The target is an anti-anti-sigma regulatory factor from Acidobacteriota, or a domain of it: MERLPSGGRQEPPGMTEAAVVYAGNYLNRLSGERIERECRLRLEAGCRTLIVNFRDTELVNSIGISILLGIIDIAQQYNASVTFAEVNAQTAALFEMLGLTRYVSLVQGESATNGPRPIWPMDC

The starting binder is a nanobody, numbered sequentially along its chain: QVQLVESGGGLVQAGGTLKLSCAASGSAFDFLMRAWYRQAPGKQRELVASIILLRLKYYADSVKGRFTISKDNAENTLYLRMNSLKPEDTAVYYCKAITLIGGTAEDYWGQGTQVTVSS

The predicted pose of the binder on its target:
Amino acid sequence: MERLPSGGRQEPPGMTEAAVVYAGNYLNRLSGERIERECRLRLEAGCRTLIVNFRDTELVNSIGISILLGIIDIAQQYNASVTFAEVNAQTAALFEMLGLTRYVSLVQGESATNGPRPIWPMDC
Amino acid sequence: QVQLVESGGGLVQAGGTLKLSCAASGSAFDFLMRAWYRQAPGKQRELVASIILLRLKYYADSVKGRFTISKDNAENTLYLRMNSLKPEDTAVYYCKAITLIGGTAEDYWGQGTQVTVSS
Repeated sequence: MERLPSGGRQEPPGMTEAAVVYAGNYLNRLSGERIERECRLRLEAGCRTLIVNFRDTELVNSIGISILLGIIDIAQQYNASVTFAEVNAQTAALFEMLGLTRYVSLVQGESATNGPRPIWPMDC
Repeated sequence: QVQLVESGGGLVQAGGTLKLSCAASGSAFDFLMRAWYRQAPGKQRELVASIILLRLKYYADSVKGRFTISKDNAENTLYLRMNSLKPEDTAVYYCKAITLIGGTAEDYWGQGTQVTVSS
């Protein structure tokens, strides 16, 4: 049994429970279906904050944008917030140019990487 | 490359209706996003409405419920139906498109069509 979070069921100030899903190197149809399914499962389990982490993502094409729109749509159905984290400068410029920041929060750099990477099995 | 031509502007009385068109021509089309912007005299150009791929629509608060963005079945023409027009809607209306080629976004603008709403 893993250690329980401190603070019981109440969120500590300055920490947010979130489902973190990694976009991977190439956001293609196969990886997109897997990512979208993971997001859906976490929302069905009660999560209302999703983080899609772009740390390893080198390029986003129109297939990748379509996948991201699908994730936004699912999150809206559950009234959940979405953050695109660790987005490189080129991809951030694209997302801003498309106006996606009206629907998601966009985070670059160290603030997106300072969360627990691996092993904190928070249900959300 | 892509060329965008707006039409359908004109003079209309307050409360009236106009439908703007933006015809796209040129080489192959793979539009990631298309949008309508407007610029009134002495003001900055502002986004009015947009559509990403075939799915995500946006409307500025000032036009919600009055304006509708749409496109034809061939996706060659973008429309803006403007109902319940107000003098504050007077502006040059511009069409914009974004393509994505090799991870590089390119934007294209039309030359604009004048909409004048008289009181």

The site on the target comprises a loop from Leu59 to Asn61 and helical residues from Ser62 to Gly70 and from Gln90 to Tyr103. Nonpolar Ile65, Leu69, Leu94, Met97 and Leu98 lie there alongside polar residues such as Ser66 and Arg102. All structures and outcomes described here are computed predictions, untested by experiment. Each round mutates the working design, the best binder so far.

## Round 1

Assuming the binder acquires the mutations isoleucine 98 to serine and alanine 105 to tyrosine, the complex is predicted to be far less stable. Both original CDR3 residues rest against target Met97, and the isoleucine also meets target Leu98. The mutant cannot be placed reliably, perhaps because serine removes nonpolar surface or tyrosine crowds the methionine. The starting design is retained.

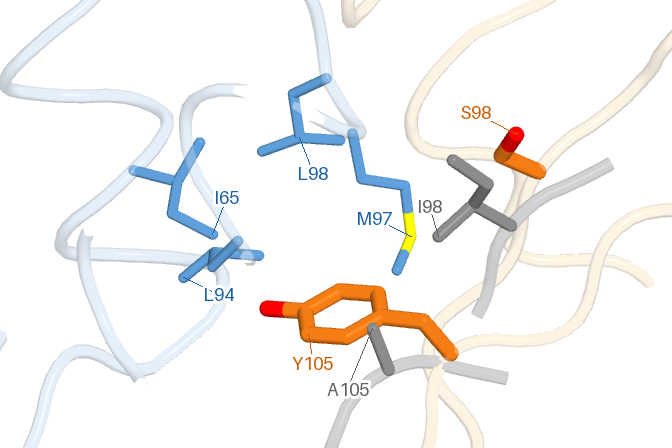
Isoleucine 98 to serine and alanine 105 to tyrosine, with old side chains gray, new ones orange, and target residues including Met97 and Leu98 blue. These views use one predicted model apiece and draw its polar contacts as dashes; some don't hold up in repeat predictions, and the text doesn't count them.

## Round 2

Mutating leucine 56 to glutamate and aspartate 107 to threonine renders the binder far less potent in the prediction. Leu56 originally lies against target Leu69 and Tyr103, and Asp107 against target Met97. No dependable complex emerges, possibly because a charge is costly beside those nonpolar surfaces, and the pair is dropped.

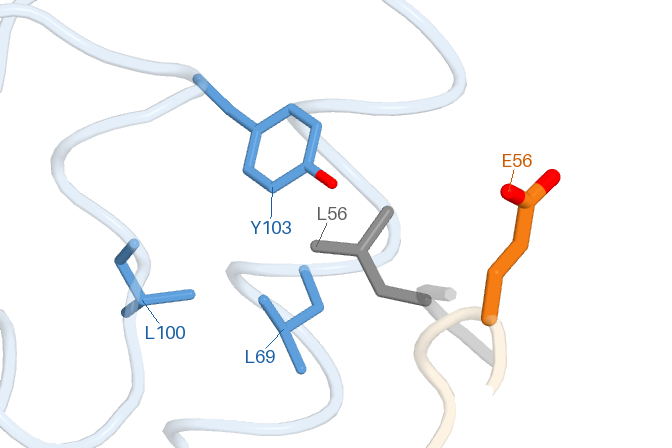
Leucine 56 to glutamate, with target Leu69 and Tyr103.

## Round 3

For leucine 32 to threonine with isoleucine 98 to asparagine, predicted binding is sharply down. The original side chains together cover target Ser62, Ile65, Met97 and Leu98. Polar replacements probably suit this largely hydrophobic patch poorly, though no trustworthy structure shows how. Neither is kept.

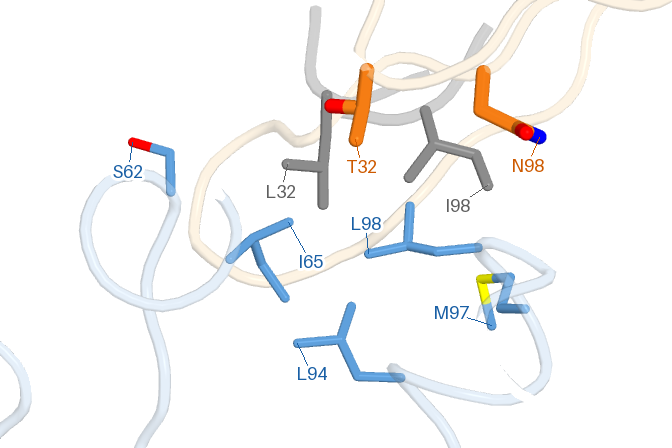
Leucine 32 to threonine and isoleucine 98 to asparagine, with target Ile65, Met97 and Leu98.

## Round 4

The form carrying methionine 33 to phenylalanine and leucine 53 to tyrosine is expected to grip the target less tightly. Position 33 still meets target Leu98, while Tyr53 keeps target Ser66 and Leu69 but loses Ile65. A flat ring may fit this helix less well than branched leucine. The working design stands.

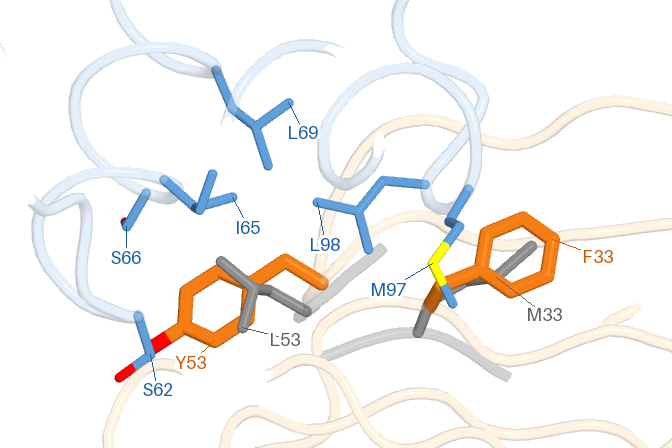
Methionine 33 to phenylalanine and leucine 53 to tyrosine, with target Ile65, Leu69 and Leu98.

## Round 5

If leucine 53 to tryptophan and glycine 103 to arginine are applied, modelled binding falls steeply. Beforehand, Leu53 sits against target Ile65, Ser66 and Leu69, and the Gly103 backbone hydrogen bonds to target Gln90. Added bulk at either position could explain why the mutant finds no convincing placement. It is discarded.

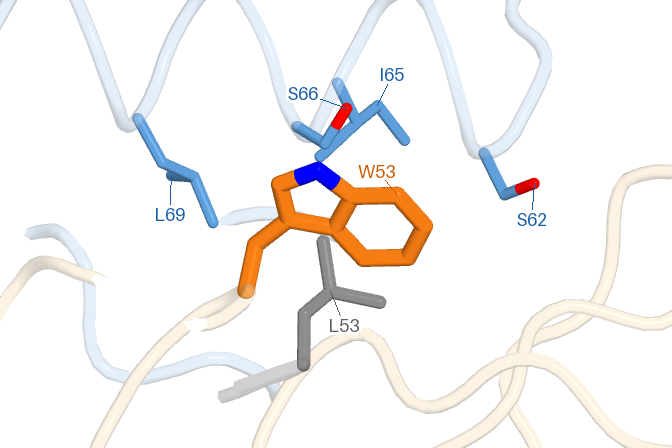
Leucine 53 to tryptophan, with target Ile65, Ser66 and Leu69.

## Round 6

With isoleucine 52 to histidine and glycine 102 to valine, the complex is predicted to be less stable. His52 keeps target Leu69 but trades packing against target Leu98 for a hydrogen bond to its backbone, while Val102 only grazes target Leu59. Although new contacts appear elsewhere, binder Leu53 leaves target Ile65 and Leu69, and binder Asp107 leaves target Met97. The gains apparently fail to repay the lost packing, and neither mutation is kept.

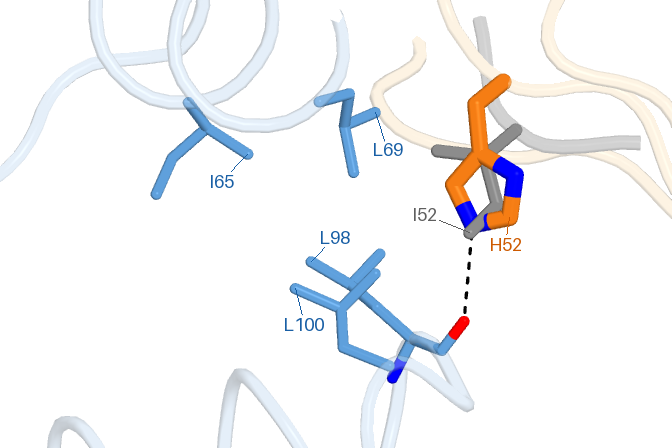
Isoleucine 52 to histidine, with target Leu69 and Leu98.

## Round 7

Mutating leucine 56 to isoleucine and lysine 57 to glycine leaves predicted potency about the same. Position 56 loses steady contact with target Leu69 and Tyr103, suggesting that this packing is dispensable here. Position 57 hydrogen bonds to target Tyr103 through its backbone, which glycine preserves. The working design is unchanged.

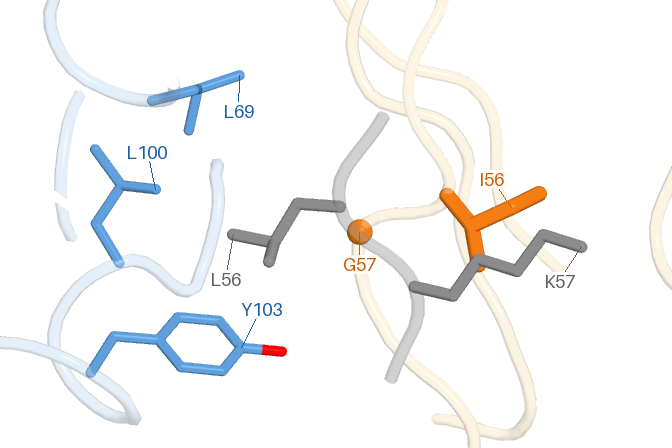
Leucine 56 to isoleucine and lysine 57 to glycine, with target Leu69 and Tyr103.

## Round 8

For leucine 56 to alanine with leucine 100 to tryptophan, computed binding is down. Ala56 retains target Leu69 without Tyr103, and Trp100 retains target Leu94 without Asn61. Binder Leu32 and Leu53 also lose target Ile65 and Leu69, respectively, so the changes in size may unsettle neighbouring packing. The pair is set aside.

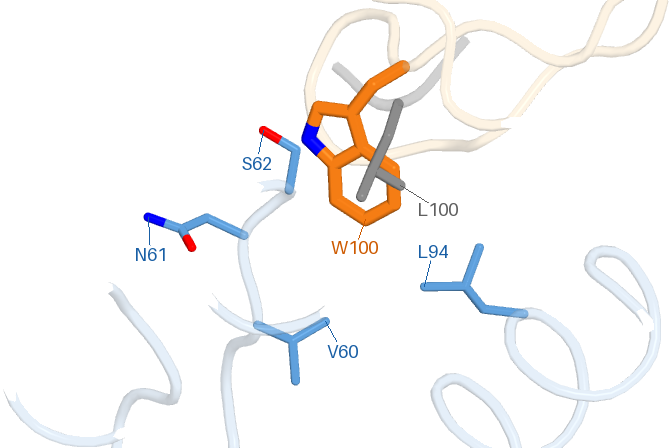
Leucine 100 to tryptophan, with target Asn61 and Leu94.

## Round 9

The form carrying arginine 55 to methionine and leucine 100 to tyrosine is predicted to grip about as tightly as before. Tyr100 adds packing against target Val60, Ser62 and Ile65 and a hydrogen bond to the Val60 backbone. However, Met55 forfeits arginine's hydrogen bond to target Ser66 and contact with target Leu69, and binder Leu32 loses target Ser62. Gains and losses may cancel, and the working design stays.

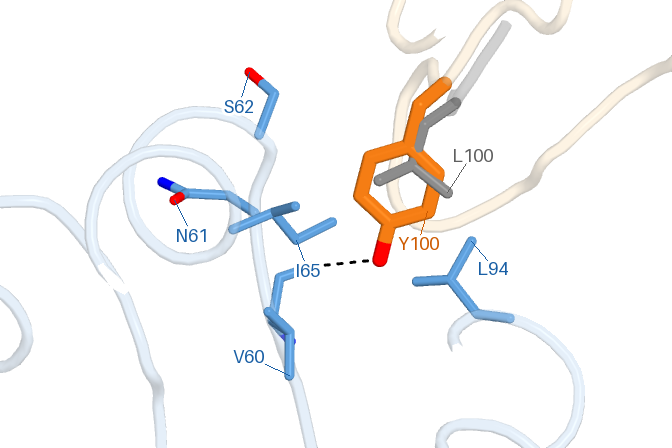
Leucine 100 to tyrosine, with target Val60, Asn61, Ser62 and Ile65.

## Round 10

If arginine 55 to glutamate and tyrosine 58 to tryptophan are applied, binding is expected to go down. Glu55 hydrogen bonds to target Ser66, though no longer to its backbone, and Trp58 still meets target Arg102. Binder positions 55 and 53 both lose target Leu69, a plausible cause of the decline. Both mutations are dropped.

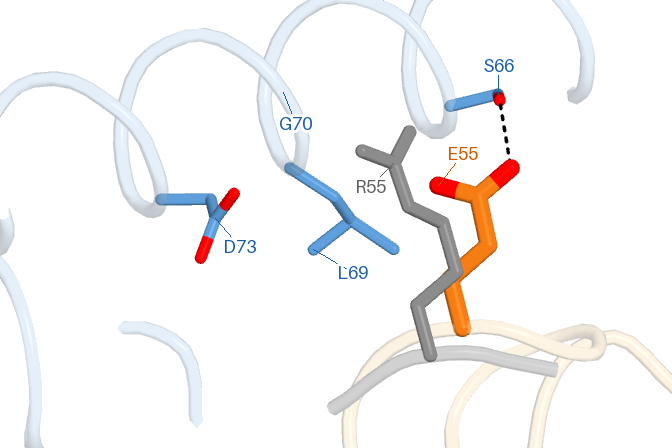
Arginine 55 to glutamate, with target Ser66, Leu69 and Asp73.

## Round 11

Assuming the binder acquires methionine 33 to leucine and aspartate 107 to glutamate, the modelled complex is more stable. Leu33 meets target Leu98 as methionine does, while Glu107 only brushes target Met97, against which aspartate packs. These contacts do not explain the gain, although leucine's lower flexibility might help. Both mutations enter the working design.

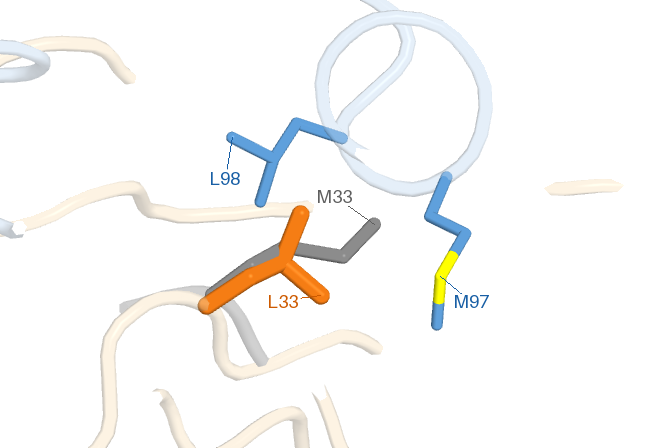
Methionine 33 to leucine, with target Met97 and Leu98.

## Round 12

Mutating leucine 53 to phenylalanine and leucine 100 to phenylalanine lowers predicted potency. Phe53 gains target Ser62 and Leu69 but loses Ile65, while Phe100 adds target Val60, Ser62 and Ile65. Broader contact need not mean better fit, and as in round 4, a ring at position 53 may be the liability. Both leucines remain.

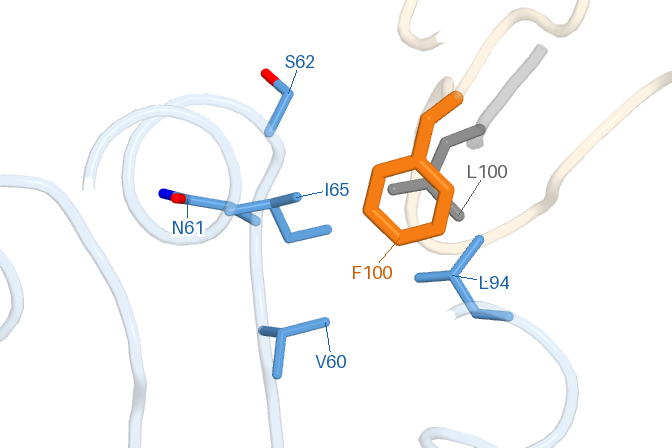
Leucine 100 to phenylalanine, with target Val60, Ile65 and Leu94.

## Round 13

For leucine 100 to aspartate with glycine 103 to aspartate, predicted binding is down. Asp100 exchanges packing against target Asn61 and Leu94 for a hydrogen bond to the target's Ser62 backbone. Asp103 merely skims target Gln90, losing glycine's backbone hydrogen bond. The new bond probably cannot offset these losses and the cost of desolvating carboxylates. Neither mutation is adopted.

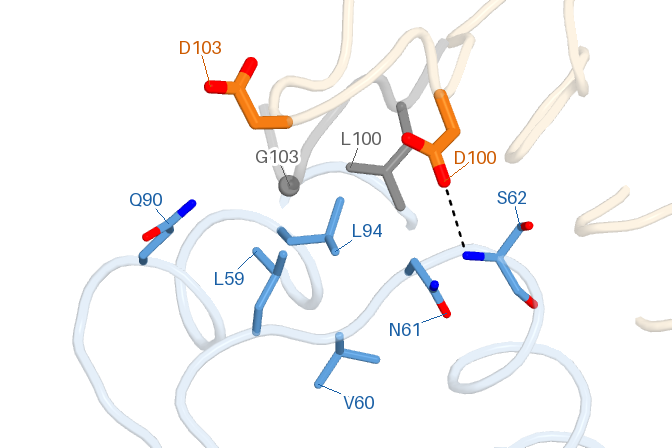
Leucine 100 to aspartate and glycine 103 to aspartate, with target Ser62, Gln90 and Leu94.

## Round 14

The form carrying leucine 33 to proline and tyrosine 58 to serine is computed to grip far less tightly. Pro33 still meets target Leu98, and Ser58 replaces packing against target Arg102 with a hydrogen bond to it and contact with target Tyr103. The binder shifts, bringing its Phe31 onto target Ser62 and Ser66 but pulling its Leu32 off target Ser62 and Leu98 and its Leu53 off target Ile65. Proline may distort CDR1, or the lost ring may matter. The variant is discarded.

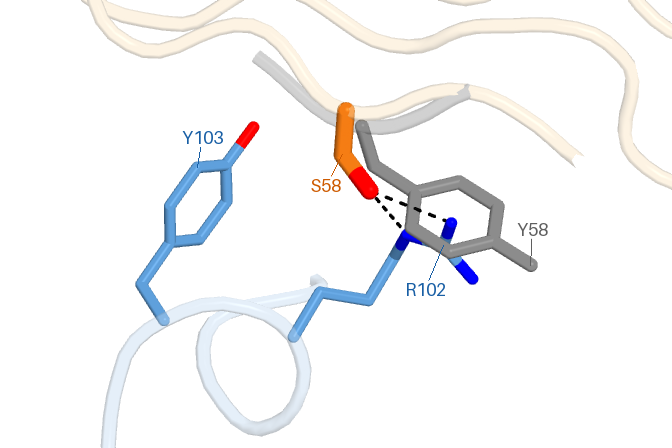
Tyrosine 58 to serine near target Arg102 and Tyr103, with the old binder overlaid on the new pose.

## Round 15

If leucine 100 to lysine and glutamate 107 to tyrosine are applied, predicted binding drops greatly. The leucine lies against target Asn61 and Leu94, whereas the glutamate hardly reaches target Met97. The mutant's placement is too uncertain to interpret, but the result fits round 13 in suggesting that charge is unwelcome at binder position 100. The pair is rejected.

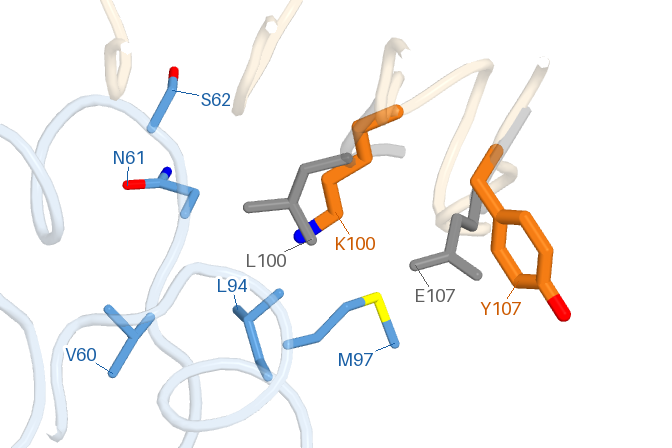
Leucine 100 to lysine and glutamate 107 to tyrosine, with target Asn61, Leu94 and Met97.

## Round 16

With leucine 32 to isoleucine and lysine 57 to isoleucine, the complex is predicted to be more stable. Ile32 preserves the contacts with target Ser62, Ile65 and Leu98. Lys57 has no persistent contact in the working design, and Ile57 only grazes target Tyr103. Beta-branched side chains might steady the loops, but the contacts leave the cause open. Both mutations are carried forward.

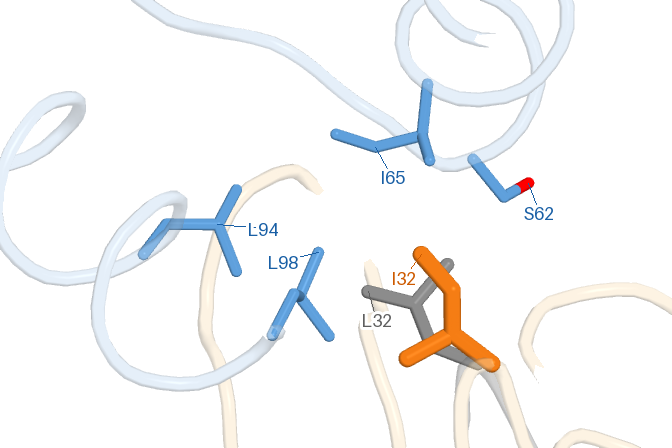
Leucine 32 to isoleucine, with target Ser62, Ile65 and Leu98.

## Round 17

Mutating isoleucine 32 to glutamate and tyrosine 58 to leucine is predicted to render the binder far less potent. Glu32 hydrogen bonds to target Ser62 but abandons Ile65 and Leu98, and position 58 moves from target Arg102 to Tyr103. Binder Ile98 gains target Leu98, which seemingly cannot make up for the lost packing. The working design stands.

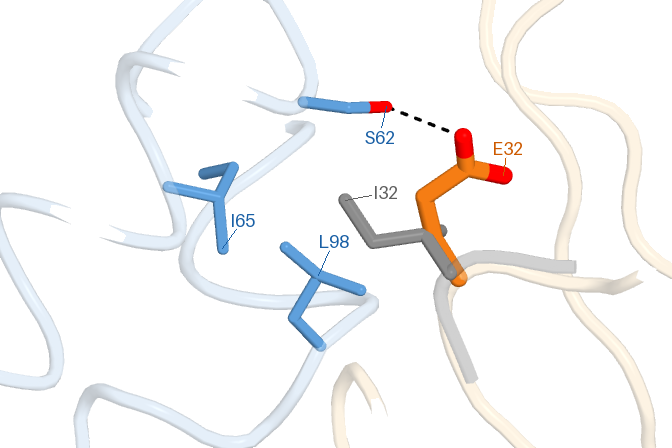
Isoleucine 32 to glutamate, with target Ser62, Ile65 and Leu98.

## The resulting design

The best design overall comes from round 16: QVQLVESGGGLVQAGGTLKLSCAASGSAFDFILRAWYRQAPGKQRELVASIILLRLIYYADSVKGRFTISKDNAENTLYLRMNSLKPEDTAVYYCKAITLIGGTAEEYWGQGTQVTVSS

It carries leucine 32 to isoleucine, methionine 33 to leucine, lysine 57 to isoleucine and aspartate 107 to glutamate. It is predicted to bind far better than the starting nanobody, with moderate confidence in the modelled interface.

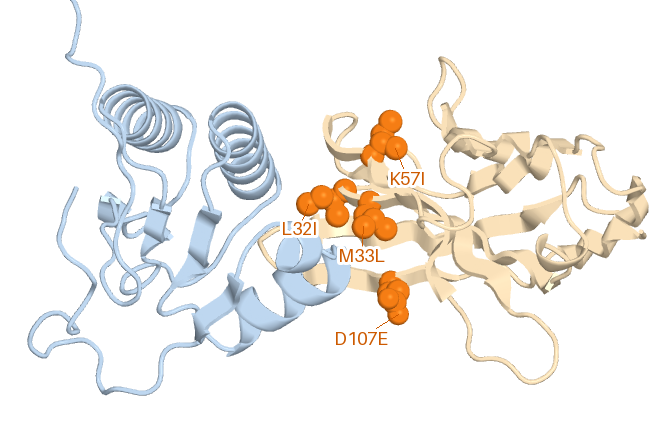
The final complex, with the target pale blue, the binder pale orange, and side chains that differ from the start as orange spheres.

Because all mutations come in pairs, preferences at single positions are inferences. The predictions favor medium-sized aliphatic side chains at binder positions 32, 33, 52, 53 and 98, covering target Ile65, Leu69, Met97 and Leu98. Binder position 100 suits leucine against target Asn61 and Leu94, with tyrosine a possible alternative. Around this core, the favored binder keeps Arg55 hydrogen bonded to target Ser66, Tyr58 against target Arg102, Gly103 bonded through its backbone to target Gln90, and a small Ala105 against target Met97.

The predictions disfavor polar or charged residues at binder positions 32, 52 and 98, charge at 100, aromatic rings at 53, and proline or phenylalanine at 33. They favor modest changes of shape that preserve hydrophobic packing over new hydrogen bonds made at its expense.